# Mutating a minibinder against a CheY subfamily protein

The target was a CheY subfamily protein from Gammaproteobacteria, possibly one domain of a longer chain.

Target sequence: MKMNNFSFTGFRNELPHLSFFSALVVDDYGPAKRLLEASLSNLPQIGEIDLADSGEEALIKAGRKQYDLIFLDVTMPGLDGFETCVRIREIKGYEITPIVMVSGNASPDSFSKWADSGCTSYVTKPIKQESFRRLNMKMFSWLEEFKAA

Starting binder, 68 residues in three helices: DEEPLSDEELERLKREVAREIAELKRAGRFSEAERAFGRFVNEVFERRGPIPPSTLRKLKRLVRELAR

Here is the predicted structure of the unmutated complex.
């Protein structure tokens, strides 16, 4: 069923906003965080976007509110994205939540840290908008299927 | 537009990407190794869903063995 083709005059045709997903965007660098927020705001399935400037703030927010999606920058001072992801997975209710790691740099041990992090998906900077849109559509489809169960 | 991944296809893709990552790491091409990992994780998600943690652990182990 294609939601964007619904007509509001029929029983199946006009249901464009039955599910609004909440997202948390975590990045210590404001311009990148705002760009990602803007990209997400263009998606009608996103009803709420919260921001965090650090891994520590992300953990506080994730502990107070259950997000449907998390976008997590890898490189941050203090608690980095890898450790933040590990700790989010330890919060009740986040065992299978889509967590997308956002990376601009690589190091010799990046692969091992990725493999241990528990992330769902991985995006390199600069973020390509069409690929990002497709990834999100797959995540929304997966979330809708999971919630319906 | 892609078909769902079977367990057999997932195992094949894991082995293929492990070889690619190990070769790139041995050559010092770490950015390319990271991108190869990202492509694998995203393809699994798009065709099957979230990658199982056990698959990630096996991939890490295989890469380490191949990069020796």
């Amino acid at each position: 069923m294609k939601m964007n083709n619904f007509s509001f005059t029929g029983f199946r045709n006009e249901l464009p906003h039955l599910s609004f997903f909440s997202a948390l965007v975590v990045d210590d660098y404001g311009p990148a965080k705002r760009l990602l927020e803007a990209s997400l705001s263009n998606l009608p399935q996103i009803g709420e976007i919260d921001l965090a400037d650090s891994g520590e703030e992300a953990l506080i927010k994730a502990g107070r509110k259950q997000y449907d999606l998390i976008f997590l920058d890898v490189t941050m001072p203090g608690l980095d994205g890898f450790e933040t992801c590990v700790r989010i997975r330890e919060i009740k209710g986040y065992e299978i939540t889509p967590i997308v790691m956002v990376s601009g740099n690589a190091s010799p041990d990046s692969f091992s840290k990725w493999a241990d992090s528990g992330c769902t998906s991985y995006v390199t900077k600069p973020i390509k908008q069409e690929s990002f849109r497709r990834l999100n559509m797959k995540m929304f489809s997966w979330l809708e299927e999971f919630k319906a169960a | 537009d892609e078909e769902p991944l079977s367990d057999e296809e997932l195992e094949r893709l894991k082995r293929e990407v492990a070889r690619e990552i190990a070769e790139l790491k041995r050559a010092g091409r770490f950015s390319e190794a990271e991108r190869a990992f990202g492509r694998f994780v995203n393809e699994v998600f798009e065709r099957r869903g979230p990658i199982p943690p056990s698959t990630l652990r096996k991939l890490k182990r295989l890469v380490r063995e191949l990069a020796r």

The site spanned target strand residues, including S103 and S121 to T124, the helix carrying F111 and W114, another carrying K138 and W142, and nearby loops. All structures and outcomes reported here were predicted by computation, and none was checked by experiment. Each candidate was made from the baseline, the best design up to that point, and compared with it.

## Candidate 1: I21L, R35W, F37E, L56F

The mutations were I to L at position 21, R to W at position 35, F to E at position 37 and L to F at position 56. On the target, I21 had touched F111, R35 touched T124, F37 touched F111 and W114, and L56 touched A115.

The set was predicted to destabilize the complex and was dropped. No reliable binding geometry emerged. Placing a carboxylate against two aromatic rings may have contributed.

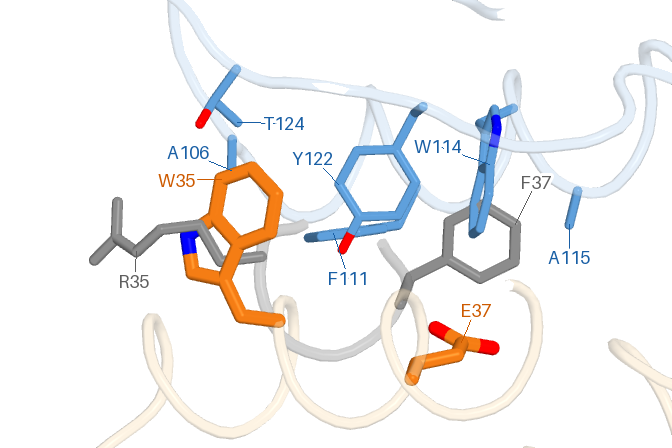
F37E and R35W near target A106, F111, W114, A115, Y122 and T124, with old side chains gray, new ones orange and target residues blue. Throughout, dashed lines are the polar contacts of just the one model drawn; some don't hold up in repeat predictions, and the text doesn't count them.

## Candidate 2: E34L, V41A, K60R, V63E

This candidate combined E to L at position 34, V to A at position 41, K to R at position 60 and V to E at position 63. E34 had hydrogen-bonded to target S103, W114 and Y122. V41 had touched target S121, K60 target S112, A115 and D116, and V63 target F111.

Predicted to be deleterious, it was set aside. Its placement was uncertain, but leucine could not have supplied glutamate's hydrogen bonds, one plausible cost.

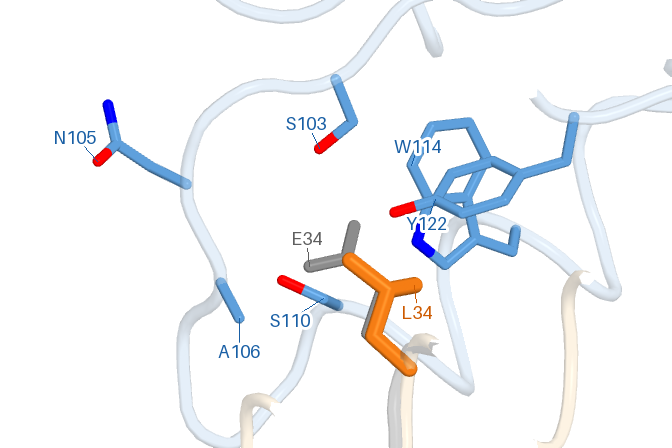
E34L, overlaid on the baseline pose, near target S103, W114 and Y122.

## Candidate 3: V41N

V to N at position 41 changed a helix 2 residue that had rested against target S121.

The mutation was predicted to destabilize the complex and was not kept. New contacts could not be assigned. Asparagine's amide probably lost water in this pocket without finding compensating hydrogen bonds.

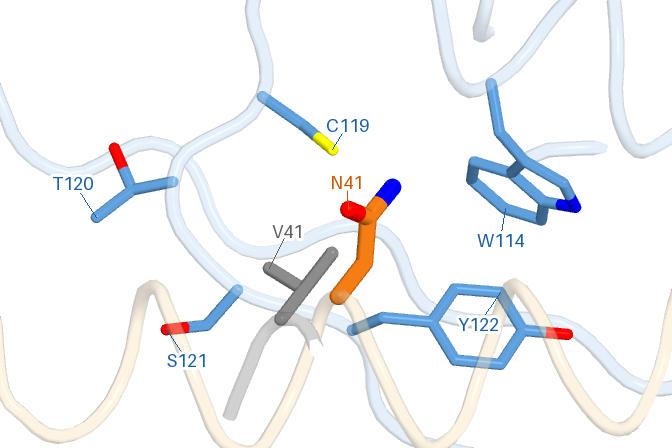
V41N, overlaid on the baseline pose, near target W114, S121 and Y122.

## Candidate 4: K60Y

K to Y at position 60 replaced a helix 3 lysine that had touched target A115, hydrogen-bonded to S112 and formed a salt bridge with D116.

The change was predicted to be neutral, so the baseline stood. Y60 lay against target F111, S112 and A115, and binder E34 gained a backbone hydrogen bond with target Y122. These gains apparently offset the lost polar bonds, suggesting that the salt bridge was replaceable.

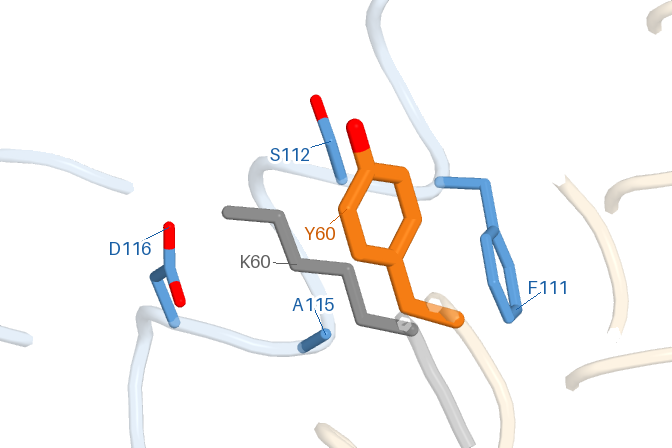
K60Y beside target F111, S112, A115 and D116.

## Candidate 5: E34P, F37Y, L56F

E to P at position 34 came with F to Y at position 37 and L to F at position 56. E34 had bonded to target S103, W114 and Y122, F37 had met target F111 and W114, and L56 target A115.

The trio was predicted to be deleterious and was discarded. The model gave no dependable pose. Proline lacks a backbone NH and may have distorted helix 2, obscuring the other mutations' effects.

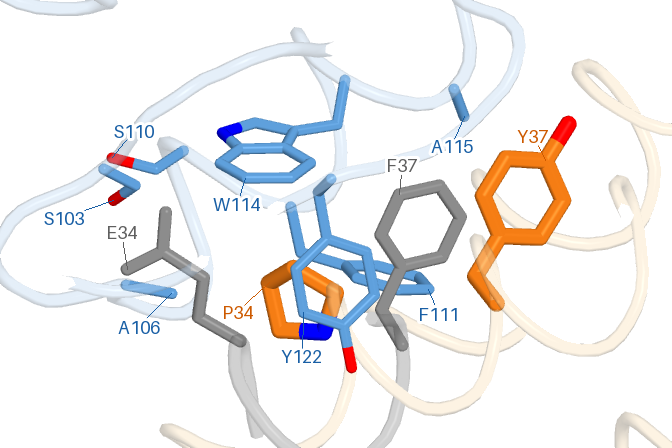
E34P and F37Y near target S103, F111, W114 and Y122.

## Candidate 6: E46K, I51V, L56V, L59I

Next came E to K at position 46, I to V at position 51, L to V at position 56 and L to I at position 59. E46, L56 and L59 had touched target K138, A115 and F111, respectively; I51 had no consistent partner.

Together they were predicted to destabilize the complex, and none was retained. The interface was unresolved. Possible causes included repulsion from target K138 and the lower helix propensity of β-branched residues in helix 3.

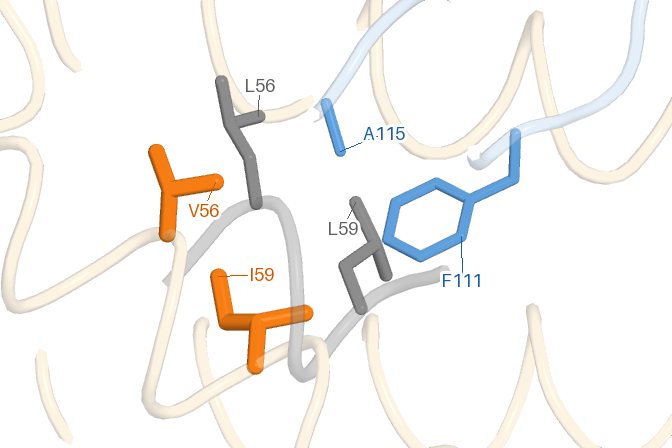
L56V and L59I near target F111 and A115.

## Candidate 7: E34D

E to D at position 34 shortened, by one methylene, the side chain that had bonded to target S103, W114 and Y122.

This was predicted to be deleterious, and glutamate stayed. No trustworthy contacts were obtained. Since the charge was unchanged, reach probably mattered, although aspartate also suits helices less well.

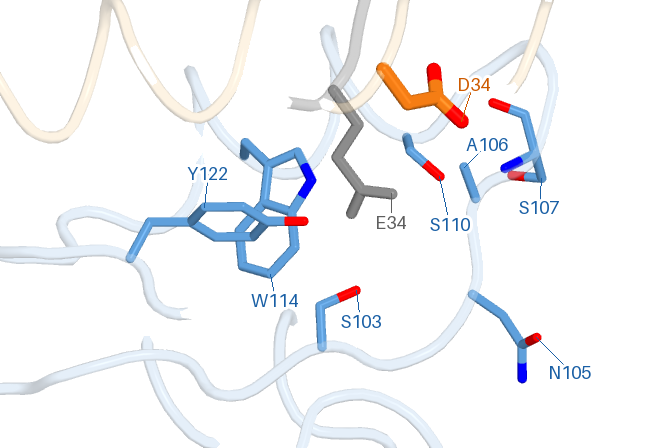
E34D, overlaid on the baseline pose, near target S103, W114 and Y122.

## Candidate 8: F30W, G38S, P53K, K60M

The mutations were F to W at position 30, G to S at position 38, P to K at position 53 and K to M at position 60. F30 had touched target S107 and P108, G38 had grazed target Y122, and P53 had no regular contact. K60 had engaged target S112, A115 and D116.

The combination was predicted to stabilize the complex greatly and became the baseline. W30 added target A106 and F111, S38 and K53 hydrogen-bonded to the backbones of target Y122 and D116, respectively, and M60 lay against target F111, W114 and A115. Target F111 gained binder K25 but lost I21 and F37, while binder E34 lost its hydrogen bond to target W114. Broader nonpolar cover and the backbone bonds likely helped, though no mutation could be credited alone.

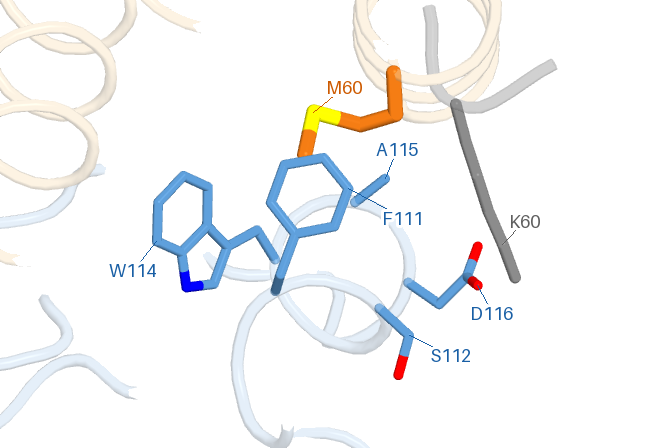
K60M beside target F111, S112, W114, A115 and D116.

## Candidate 9: K25E, S31P, N42K, F45L

This candidate carried K to E at position 25, S to P at position 31, N to K at position 42 and F to L at position 45. On the target, K25 had touched F111, S31 had brushed A106, N42 had bonded to the Y122 backbone, and F45 had contacted T120, L135, K138 and M139.

It was predicted to be strongly deleterious and was dropped. The binder could not be placed reliably, perhaps because of the helical proline or the loss of asparagine's hydrogen bond.

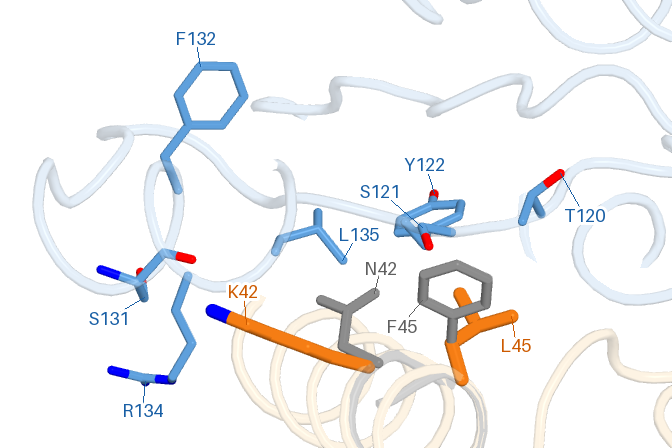
F45L and N42K, overlaid on the baseline pose, near target T120, Y122 and L135.

## Candidate 10: S31N

S to N at position 31 altered a helix 2 residue that had only skimmed target A106.

Predicted to be beneficial, the mutation entered the baseline. N31 hydrogen-bonded to the target A106 backbone, although a backbone bond between binder E46 and target K138 disappeared. The longer side chain likely bridged a gap that serine could not.

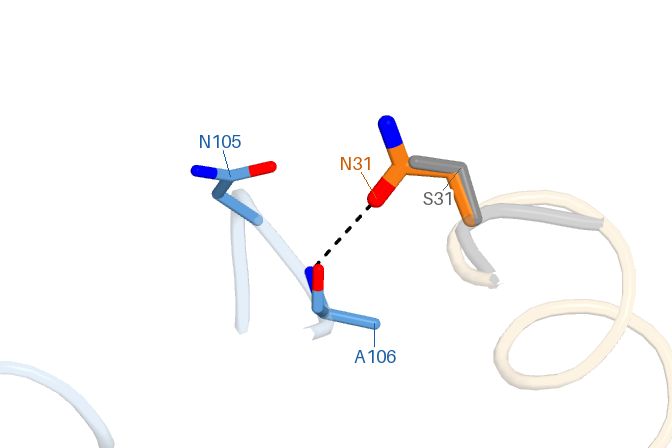
S31N beside target N105 and A106.

## Candidate 11: E34W, V41L, E46W, P50V

E to W at position 34 was joined by V to L at position 41, E to W at position 46 and P to V at position 50. E34 had bonded to target S103 and Y122. V41 had touched target S121, E46 target K138, and P50 target T120 and W142.

A large destabilization was predicted, leaving the baseline unchanged. No clear pose emerged. Tryptophan at 34 may have crowded the interface while removing the carboxylate's bonds.

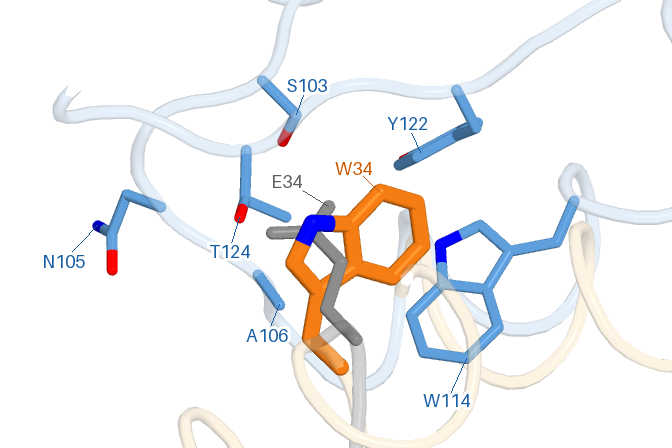
E34W, overlaid on the baseline pose, near target S103, W114 and Y122.

## Candidate 12: N31L, E34Y, K53A

The mutations were N to L at position 31, E to Y at position 34 and K to A at position 53. N31 and K53 had bonded to the target backbone at A106 and D116, and E34 to target S103 and Y122.

The set was predicted to be highly deleterious and was rejected. Its contacts were undetermined, but replacing three hydrogen-bonding side chains plausibly removed much of what oriented the binder.

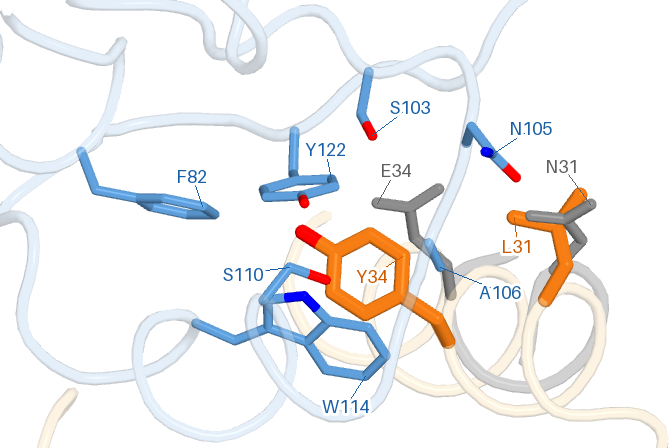
E34Y and N31L, overlaid on the baseline pose, near target S103, A106 and Y122.

## Candidate 13: K25Y, R35K, F45V

Here K to Y at position 25 accompanied R to K at position 35 and F to V at position 45. K25 had touched target F111, R35 target T124, and F45 target T120, L135, K138, M139 and W142.

These were predicted to destabilize the complex severely and were not adopted. The geometry was uncertain; valine may have been too small for the surface that phenylalanine covered.

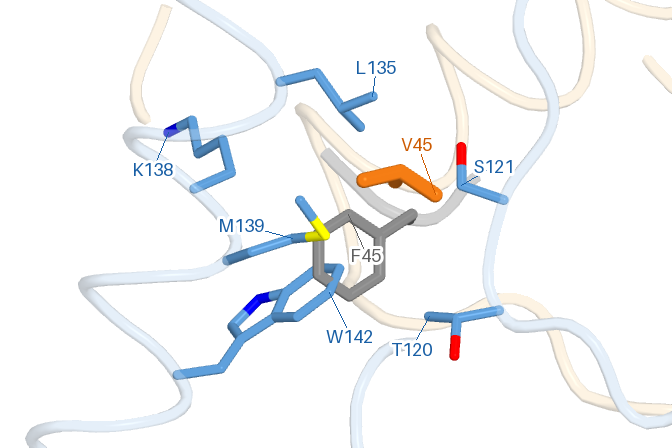
F45V near target T120, L135, K138, M139 and W142.

## Candidate 14: W30Y, E34M, F45D, P50Q

This candidate combined W to Y at position 30, E to M at position 34, F to D at position 45 and P to Q at position 50. W30 had covered target A106 to P108 and F111, and E34 had bonded to target S103 and Y122. F45 and P50 had shared the target patch around T120 and W142.

It was predicted to be strongly deleterious and was discarded. No credible pose was found. Removing a carboxylate from polar partners and adding one to a largely nonpolar patch probably mismatched both sites.

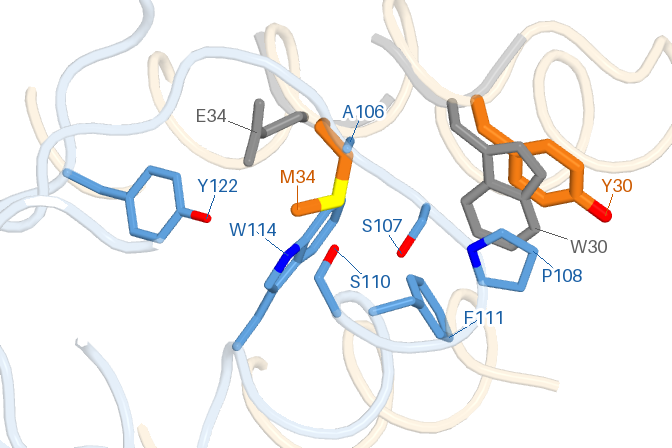
E34M and W30Y, overlaid on the baseline pose, near target P108, F111, W114 and Y122.

## Candidate 15: A33P, N42F, E43R, M60A

The mutations were A to P at position 33, N to F at position 42, E to R at position 43 and M to A at position 60. A33 had grazed target W114, N42 had bonded to the target Y122 backbone, and E43 had no lasting contact. M60 had touched target F111, W114 and A115.

The complex was predicted to be greatly destabilized, so the baseline held. Without a reliable structure, helix distortion, a lost hydrogen bond and reduced packing all remained possible causes.

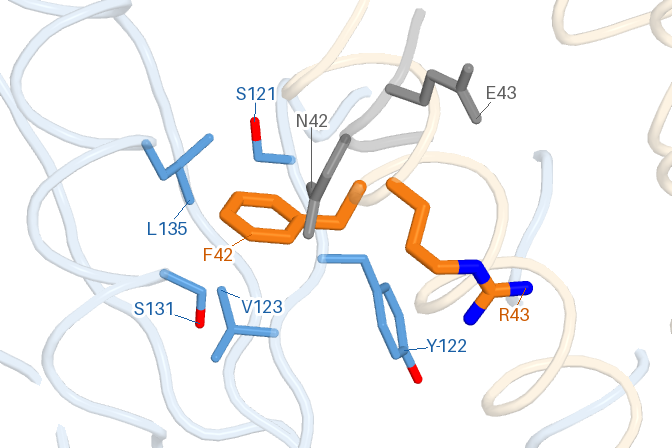
N42F and E43R, overlaid on the baseline pose, near target S121, Y122 and V123.

## Candidate 16: F37Y, E46L, V63A

F to Y at position 37 came with E to L at position 46 and V to A at position 63. F37 had touched target W114 and Y122, E46 target K138, and V63 target F111.

The trio was predicted to stabilize the complex and was carried forward. Y37 kept both contacts and added a hydrogen bond to the target W114 backbone. L46 still touched target K138, while A63 had no steady partner. Binder I21 and R64 picked up target F111, N42 bonded to target S121, and F45 lost target W142. The tyrosine hydroxyl plausibly helped but was never tested alone; in candidate 5, the accompanying mutations may have masked it.

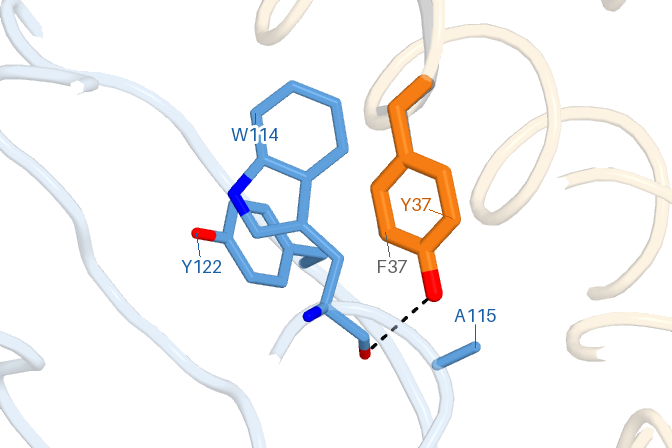
F37Y beside target W114, A115 and Y122.

## Candidate 17: D1S

D to S at position 1 changed the binder's N-terminal residue, which had no persistent target contact.

The mutation was predicted to be neutral and was not kept. Serine found no partner either, which probably explained the result.

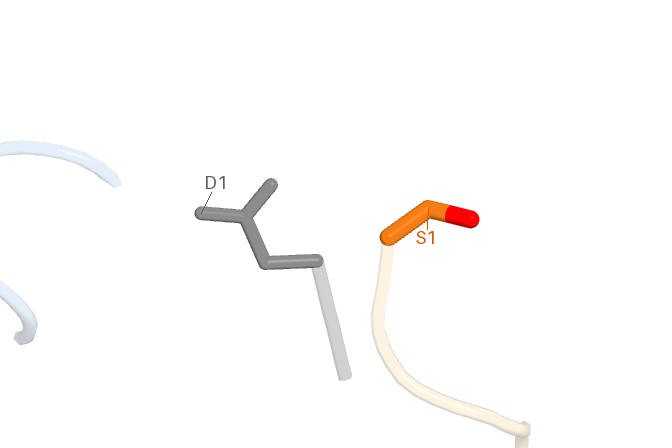
D1S, with no target residue close enough to be drawn.

## The final design and what the predictions favored

Candidate 16 was the best overall, combining its mutations with those of candidates 8 and 10. Its complex was predicted to be far more stable than the starting one.

Final sequence: DEEPLSDEELERLKREVAREIAELKRAGRWNEAERAYSRFVNEVFLRRGPIPKSTLRKLMRLARELAR

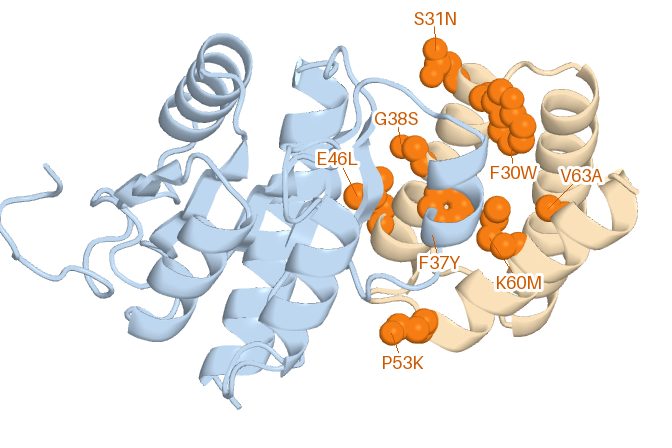
The final complex, with the target pale blue, the binder pale orange and side chains that differ from the start as orange spheres.

The predictions favored a binder whose helix 2 carried the interface through well-placed hydrogen bonds. Glutamate at 34 reached target S103 and Y122, and every candidate replacing it was predicted to be deleterious, although only aspartate was tested alone. Binder N31, Y37, S38 and N42 bonded to the target backbone at A106, W114 and Y122.

Around these bonds, the predictions favored nonpolar packing: tryptophan at 30 and methionine at 60 against target F111, valine at 41 against target S121, and phenylalanine at 45 against target L135 and M139. Binder K53 and R57 supplied polar partners for target D116.

The predictions argued against shortening the glutamate at 34 or putting asparagine at 41. With less certainty, because these mutations came in groups, they also disfavored proline within helix 2, acidic residues at 37 or 45, and smaller side chains at 45.